# Building a minibinder around a phenylalanine

Let's begin with a phenylalanine. It is the only aromatic residue in the patch we are looking at, and it shares that patch with several alanines and an arginine. Our target is a helix-turn-helix domain-containing protein, possibly just one domain of it, and our binder is an 88-residue minibinder.

Here is the target: MTGIEKAIQKFGTGAALGRALGFSKMTISNWKKTGIPPDHIRSVFELTGVTPHELRPDLYPNPTDALPSQEASAK

And here is the starting binder: SREAALEAFREEVRRLYDALAGGNEAIRPESLKYPSRDVEERFRDLVRGYSPEGGAFTREDLEAQLAQAAAGKLRYLIDLYRAILAAQ

This is the structural model for those sequences.
Amino acid sequence: MTGIEKAIQKFGTGAALGRALGFSKMTISNWKKTGIPPDHIRSVFELTGVTPHELRPDLYPNPTDALPSQEASAK
Amino acid sequence: SREAALEAFREEVRRLYDALAGGNEAIRPESLKYPSRDVEERFRDLVRGYSPEGGAFTREDLEAQLAQAAAGKLRYLIDLYRAILAAQ
Repeated sequence: MTGIEKAIQKFGTGAALGRALGFSKMTISNWKKTGIPPDHIRSVFELTGVTPHELRPDLYPNPTDALPSQEASAK
Repeated sequence: SREAALEAFREEVRRLYDALAGGNEAIRPESLKYPSRDVEERFRDLVRGYSPEGGAFTREDLEAQLAQAAAGKLRYLIDLYRAILAAQ
């Protein structure tokens, strides 16, 4: 399961996630093929909990890359 | 704790659902008033994930919605349901 597919499932549907982000269902579906654009990684992470590493491992090769410091340092 | 905070959010969504249902067994999207078309479309898109015909959003559907939800989704649901409730 790709990161964007996981994000869709955690939020509900592609239509619902797209609505929350201001995008069509088709745009969200296309991200399954093209990869989520980097500009939207943070908002998807905030809405779904799917990490930047999970969303784009090619851009964020380490599991803790781009995580907020409070998540990276949570005790 | 983080789990206690998530459960508090889930309980708030449940409370909002009960208020919107108004004693009915399910929420029917067509029976609600909405503050805007954007809010209506947000709700209808969520319902379609659990009821493809969009006819009823049951308590069972709500529990499925909550079980998959990260904190950001729960916050989104709370804000959305509060906006709809305020329009009633």

The structures and binding effects are all model predictions, so experiments might tell a different story.

That phenylalanine is target F11. At the outset, K73 and Y76 from binder helix 4 rest against it, while E41 and D45 from helix 2 form salt bridges with target R19. We compare each variant with the working design, the best one so far.

## Helix 2 and helix 4

We start with D45N, L46Q, G49S and G72K. Besides its salt bridge, binder D45 contacts target A15, and L46 rests on target A16. G49 grazes target T13, and G72 grazes target E46 and L47. Predicted affinity falls sharply, and the binder cannot be placed with confidence. Losing a charge and a hydrophobic contact could both contribute.

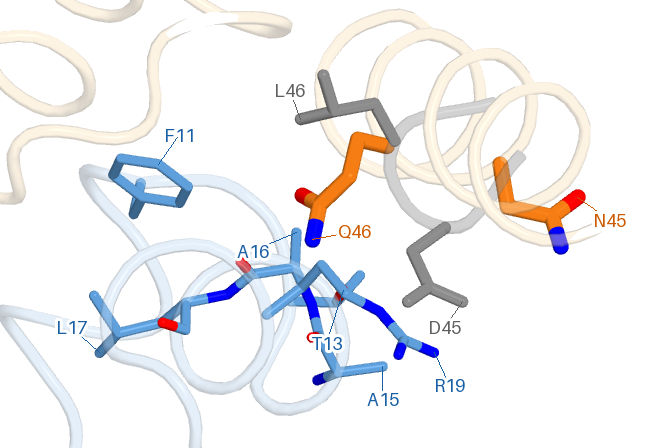
D45N and L46Q are overlaid on the earlier pose near target A15, A16 and R19, with old side chains gray, new ones orange and target residues blue. Each close-up shows one of several predicted models, with close polar atoms joined by dashes; the text follows the consensus of the predictions, so the two can differ.

Next come Q68E and G72F. Binder Q68, in a loop, brushes target K10, and G72 lies by target E46 and L47. This variant comes out far behind in the prediction, with no reliable binding geometry. Perhaps a ring cannot fit where glycine sits.

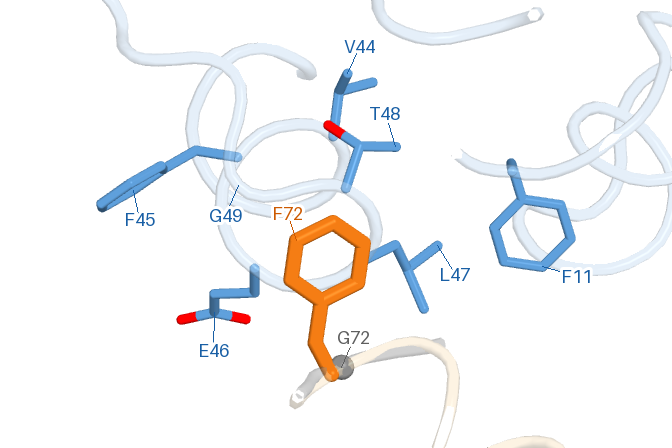
G72F is overlaid on the earlier pose beside target E46, L47 and T48.

Now take E41D, D45L, Q68R and Y76R. These alter both acids facing target R19, the loop glutamine, and the tyrosine covering target F11 and A20. The set is predicted to be strongly deleterious. No dependable pose emerges, plausibly because shortening one acid and removing the other undermines the pairing with R19.

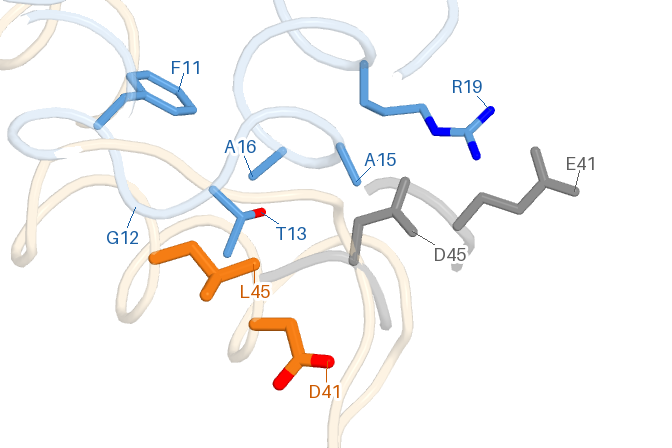
D45L and E41D appear on the earlier pose with target A15, A16 and R19.

K73A and Y76D change both binder side chains lying against target F11. K73 also hydrogen-bonds to the target backbone at K10, F11 and L47. The pair is predicted to destabilize the complex greatly, and placement becomes uncertain. A methyl group and a carboxylate probably make poor cover for an aromatic ring.

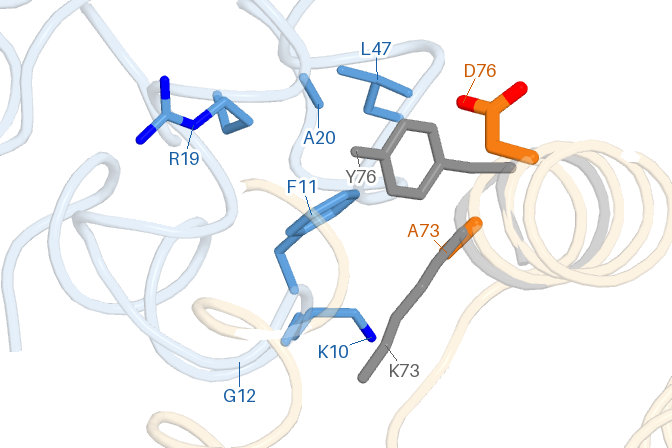
K73A and Y76D appear on the earlier pose with target K10, F11, A20 and L47.

What about just D45L and Q68R, replacing an acid paired with target R19 and the glutamine near target K10? This variant is far inferior by the score and has no convincing pose. Keeping binder E41 and Y76 is therefore not enough, and the missing salt bridge is a reasonable suspect.

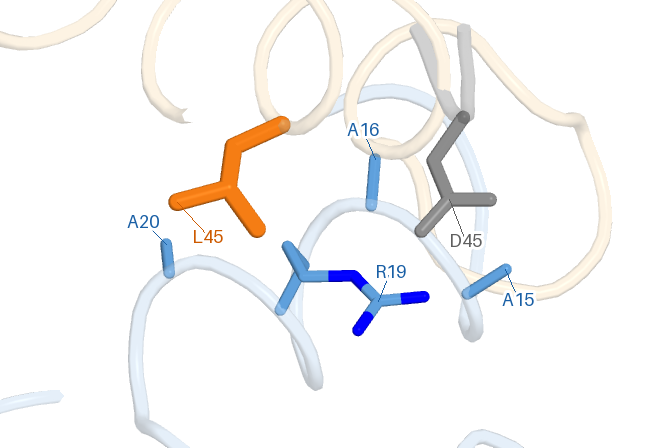
D45L is set on the earlier pose among target A15, A16, R19 and A20.

## The loop and the salt bridges

Consider Y50F and A70S. Binder Y50, in helix 2, has no persistent target contact, while A70, in the loop before helix 4, leans on target T48. Predicted affinity rises, and both mutations join the working design. S70 keeps the T48 contact and adds a hydrogen bond to the backbone of target L47. Its new hydroxyl may explain the gain, although F50, still without steady contact, could contribute.

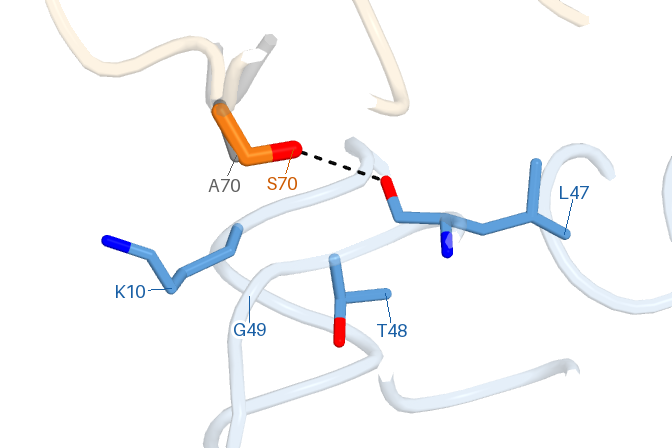
A70S is shown with target L47, T48 and G49.

E41M and D45L exchange both acids that pair with target R19 for hydrophobic residues. D45 also touches target A16 at this stage. Predicted affinity drops steeply, with no trustworthy pose. Nonpolar packing seems unable to replace charge pairing with this arginine.

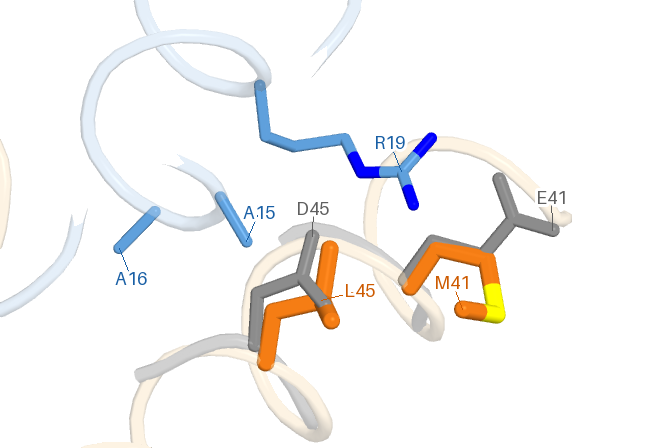
D45L and E41M are set on the earlier pose beside target A15, A16 and R19.

Q68N shortens the loop side chain near target K10 by one methylene. It is predicted to be beneficial, and we keep it. The backbone of N68 now hydrogen-bonds to K10, and binder K73 recovers its original bond to the K10 backbone. The shorter amide may let the loop settle more favorably.

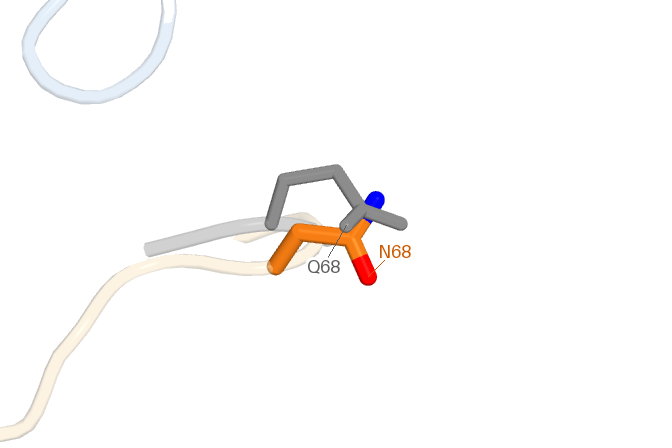
Q68N is shown with no target residue close enough to draw.

## The faces toward F11, A16 and R19

Now we combine E41D, L46F, G72L and K73W. Binder E41 pairs with target R19, L46 skims target F11 and A16, G72 skims target E46 and L47, and K73 lies on F11. The variant lands far behind in the prediction, without a secure placement. Three larger side chains may crowd the interface, and the shorter acid may reach less well.

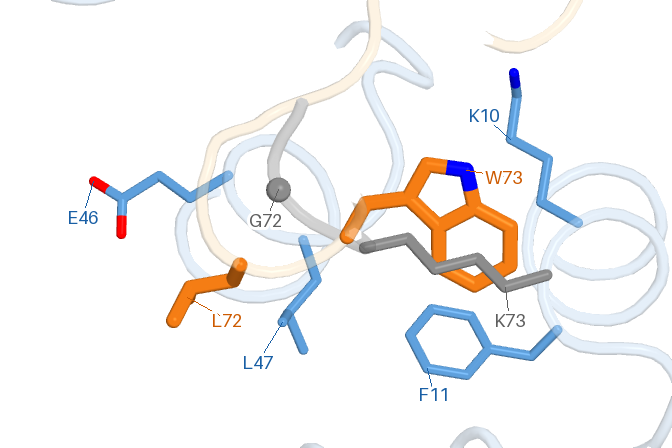
K73W and G72L are shown with target K10, F11, E46 and L47.

The next set is D45L, Y76R, Y81L and A87L. Binder D45 now contacts target A15, A16 and R19, and Y76 covers target F11 and A20. The other two, in helix 4, have no lasting target contact. The combination is predicted to be severely deleterious, and its pose is unresolved. Losing both a salt bridge and aromatic packing is a likely cause.

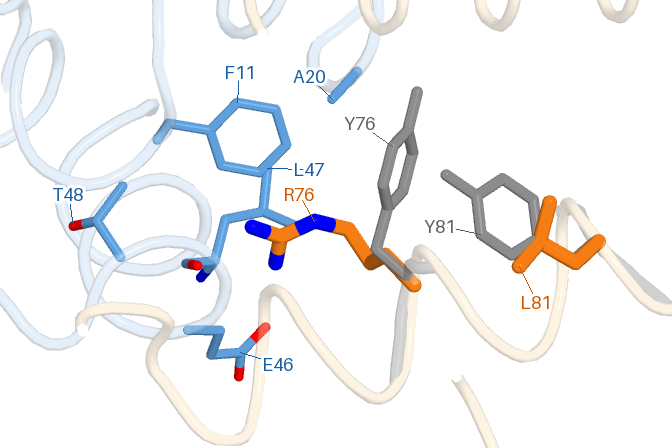
Y76R and Y81L appear on the earlier pose with target F11, A20 and L47.

R42L and L46F both lie in helix 2, where R42 rests against target R19 and L46 lightly meets target F11 and A16. Predicted affinity falls a long way, and no reliable pose remains, even with both acids present. The long arginine may supply useful packing, or phenylalanine may be too bulky at position 46.

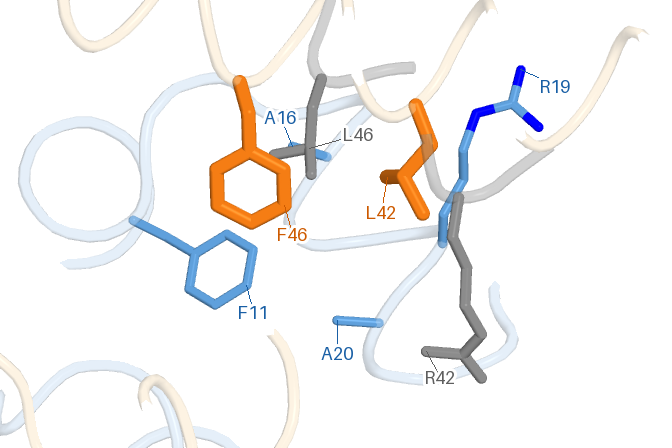
R42L and L46F are shown with target F11, A16, R19 and A20.

K73L replaces the lysine that lies on target F11 and hydrogen-bonds to the backbone of K10 and F11. This mutation is predicted to stabilize the complex and is carried forward. Leucine gives up those bonds but retains the F11 packing and a backbone-to-backbone bond with target L47. Binder F50 also comes to rest on target F11 and G12. A compact hydrophobic group apparently suits this spot, perhaps because it avoids partly burying a charge.

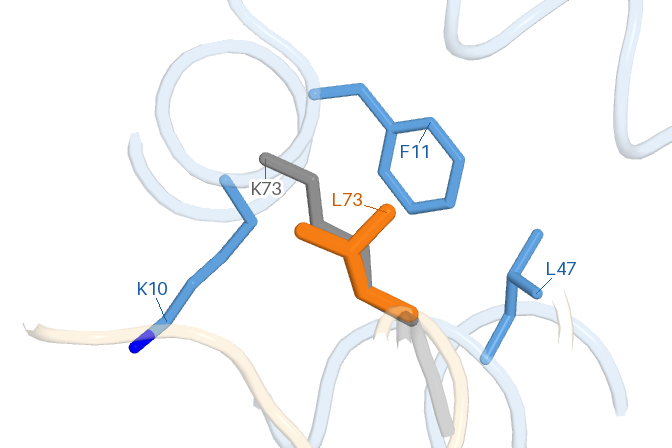
K73L is shown with target K10, F11 and L47.

## The scaffold and the rim

A5E in helix 1 and R48E in helix 2 change binder residues with no regular target contact. The variant is superior by the score and becomes the working design. Neither glutamate engages the target, so contacts do not explain this. Added negative charge might complement target K10 and R19 from a distance.

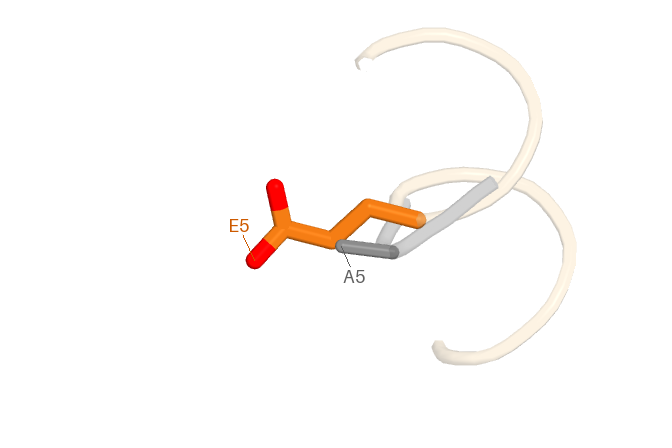
A5E is shown with no target residue near enough to include.

Then come F9A in helix 1, P52S and G54P in a loop, and D79E in helix 4. None of these binder residues consistently touches the target. The variant comes out ahead in the prediction, so all four stay. The new residues make no steady contact either, but binder L46 now sits firmly against target F11 and A16. That suggests an indirect adjustment, which we cannot assign to any one mutation.

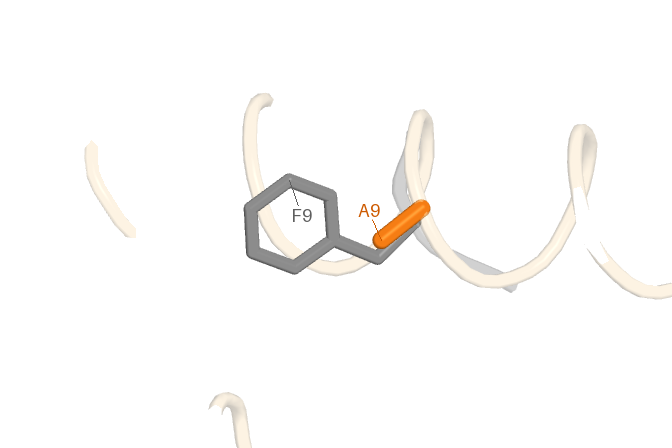
F9A is shown with no target residue within drawing range.

Take F50K, D61E, A71K and G72P. Binder F50 covers target F11 and G12, and G72 grazes target E46 and L47. D61 in helix 3 and A71 in helix 4 lack stable target contacts. The set is predicted to destabilize the complex severely, leaving no credible pose. Lysine may spoil the hydrophobic cover, and proline may distort the backbone beside L73.

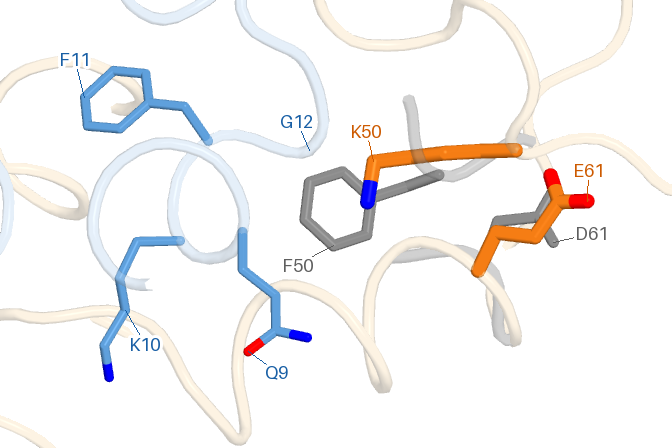
F50K and D61E are overlaid on the earlier pose with target K10, F11 and G12.

F50L and R75M replace that same ring on target F11 and G12, plus a helix 4 arginine that brushes target E46. This variant is far inferior by the score. L50 still touches F11 and G12, but M75 has no steady contact, and binder L46 loses its packing on target A16. Either looser packing or a lost attraction to E46 could be responsible.

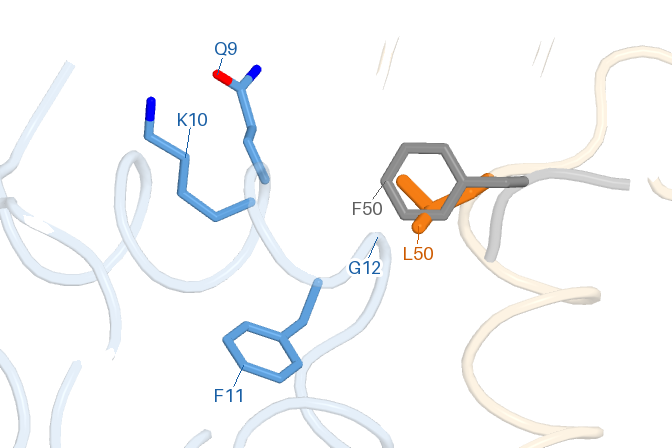
F50L is shown with target Q9, K10, F11 and G12.

## The whole interface

The best design overall carries A5E, F9A, R48E, Y50F, P52S, G54P, Q68N, A70S, K73L and D79E, and it comes out far ahead of the start in the prediction.

Here is its sequence: SREAELEAAREEVRRLYDALAGGNEAIRPESLKYPSRDVEERFRDLVEGFSSEPGAFTREDLEAQLANASAGLLRYLIELYRAILAAQ

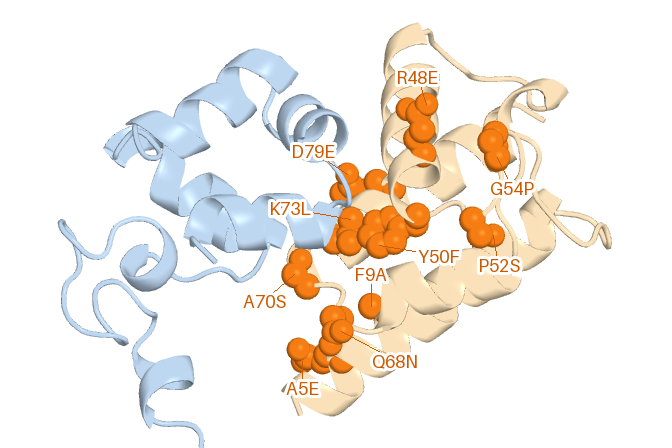
The final complex shows the target in pale blue and the binder in pale orange, with side chains that differ from the start as orange spheres.

So what does this target want? The predictions favor hydrophobic cover around target F11, with leucines at binder positions 46 and 73 and aromatic rings at 50 and 76. At target R19, they favor the acids E41 and D45, with binder R42 packing alongside and hydrogen-bonding to the R19 backbone. In the loop, they favor small polar residues, with N68 bonding through its backbone to target K10 and S70 to the backbone of target L47.

The predictions disfavor variants that remove those acids, put charges at 50 or 76, enlarge L46, or replace G72, as well as the pairing of F50L with R75M. Each of those warnings comes from combined mutations, so the clearest evidence for individual choices is for asparagine at 68 and leucine at 73.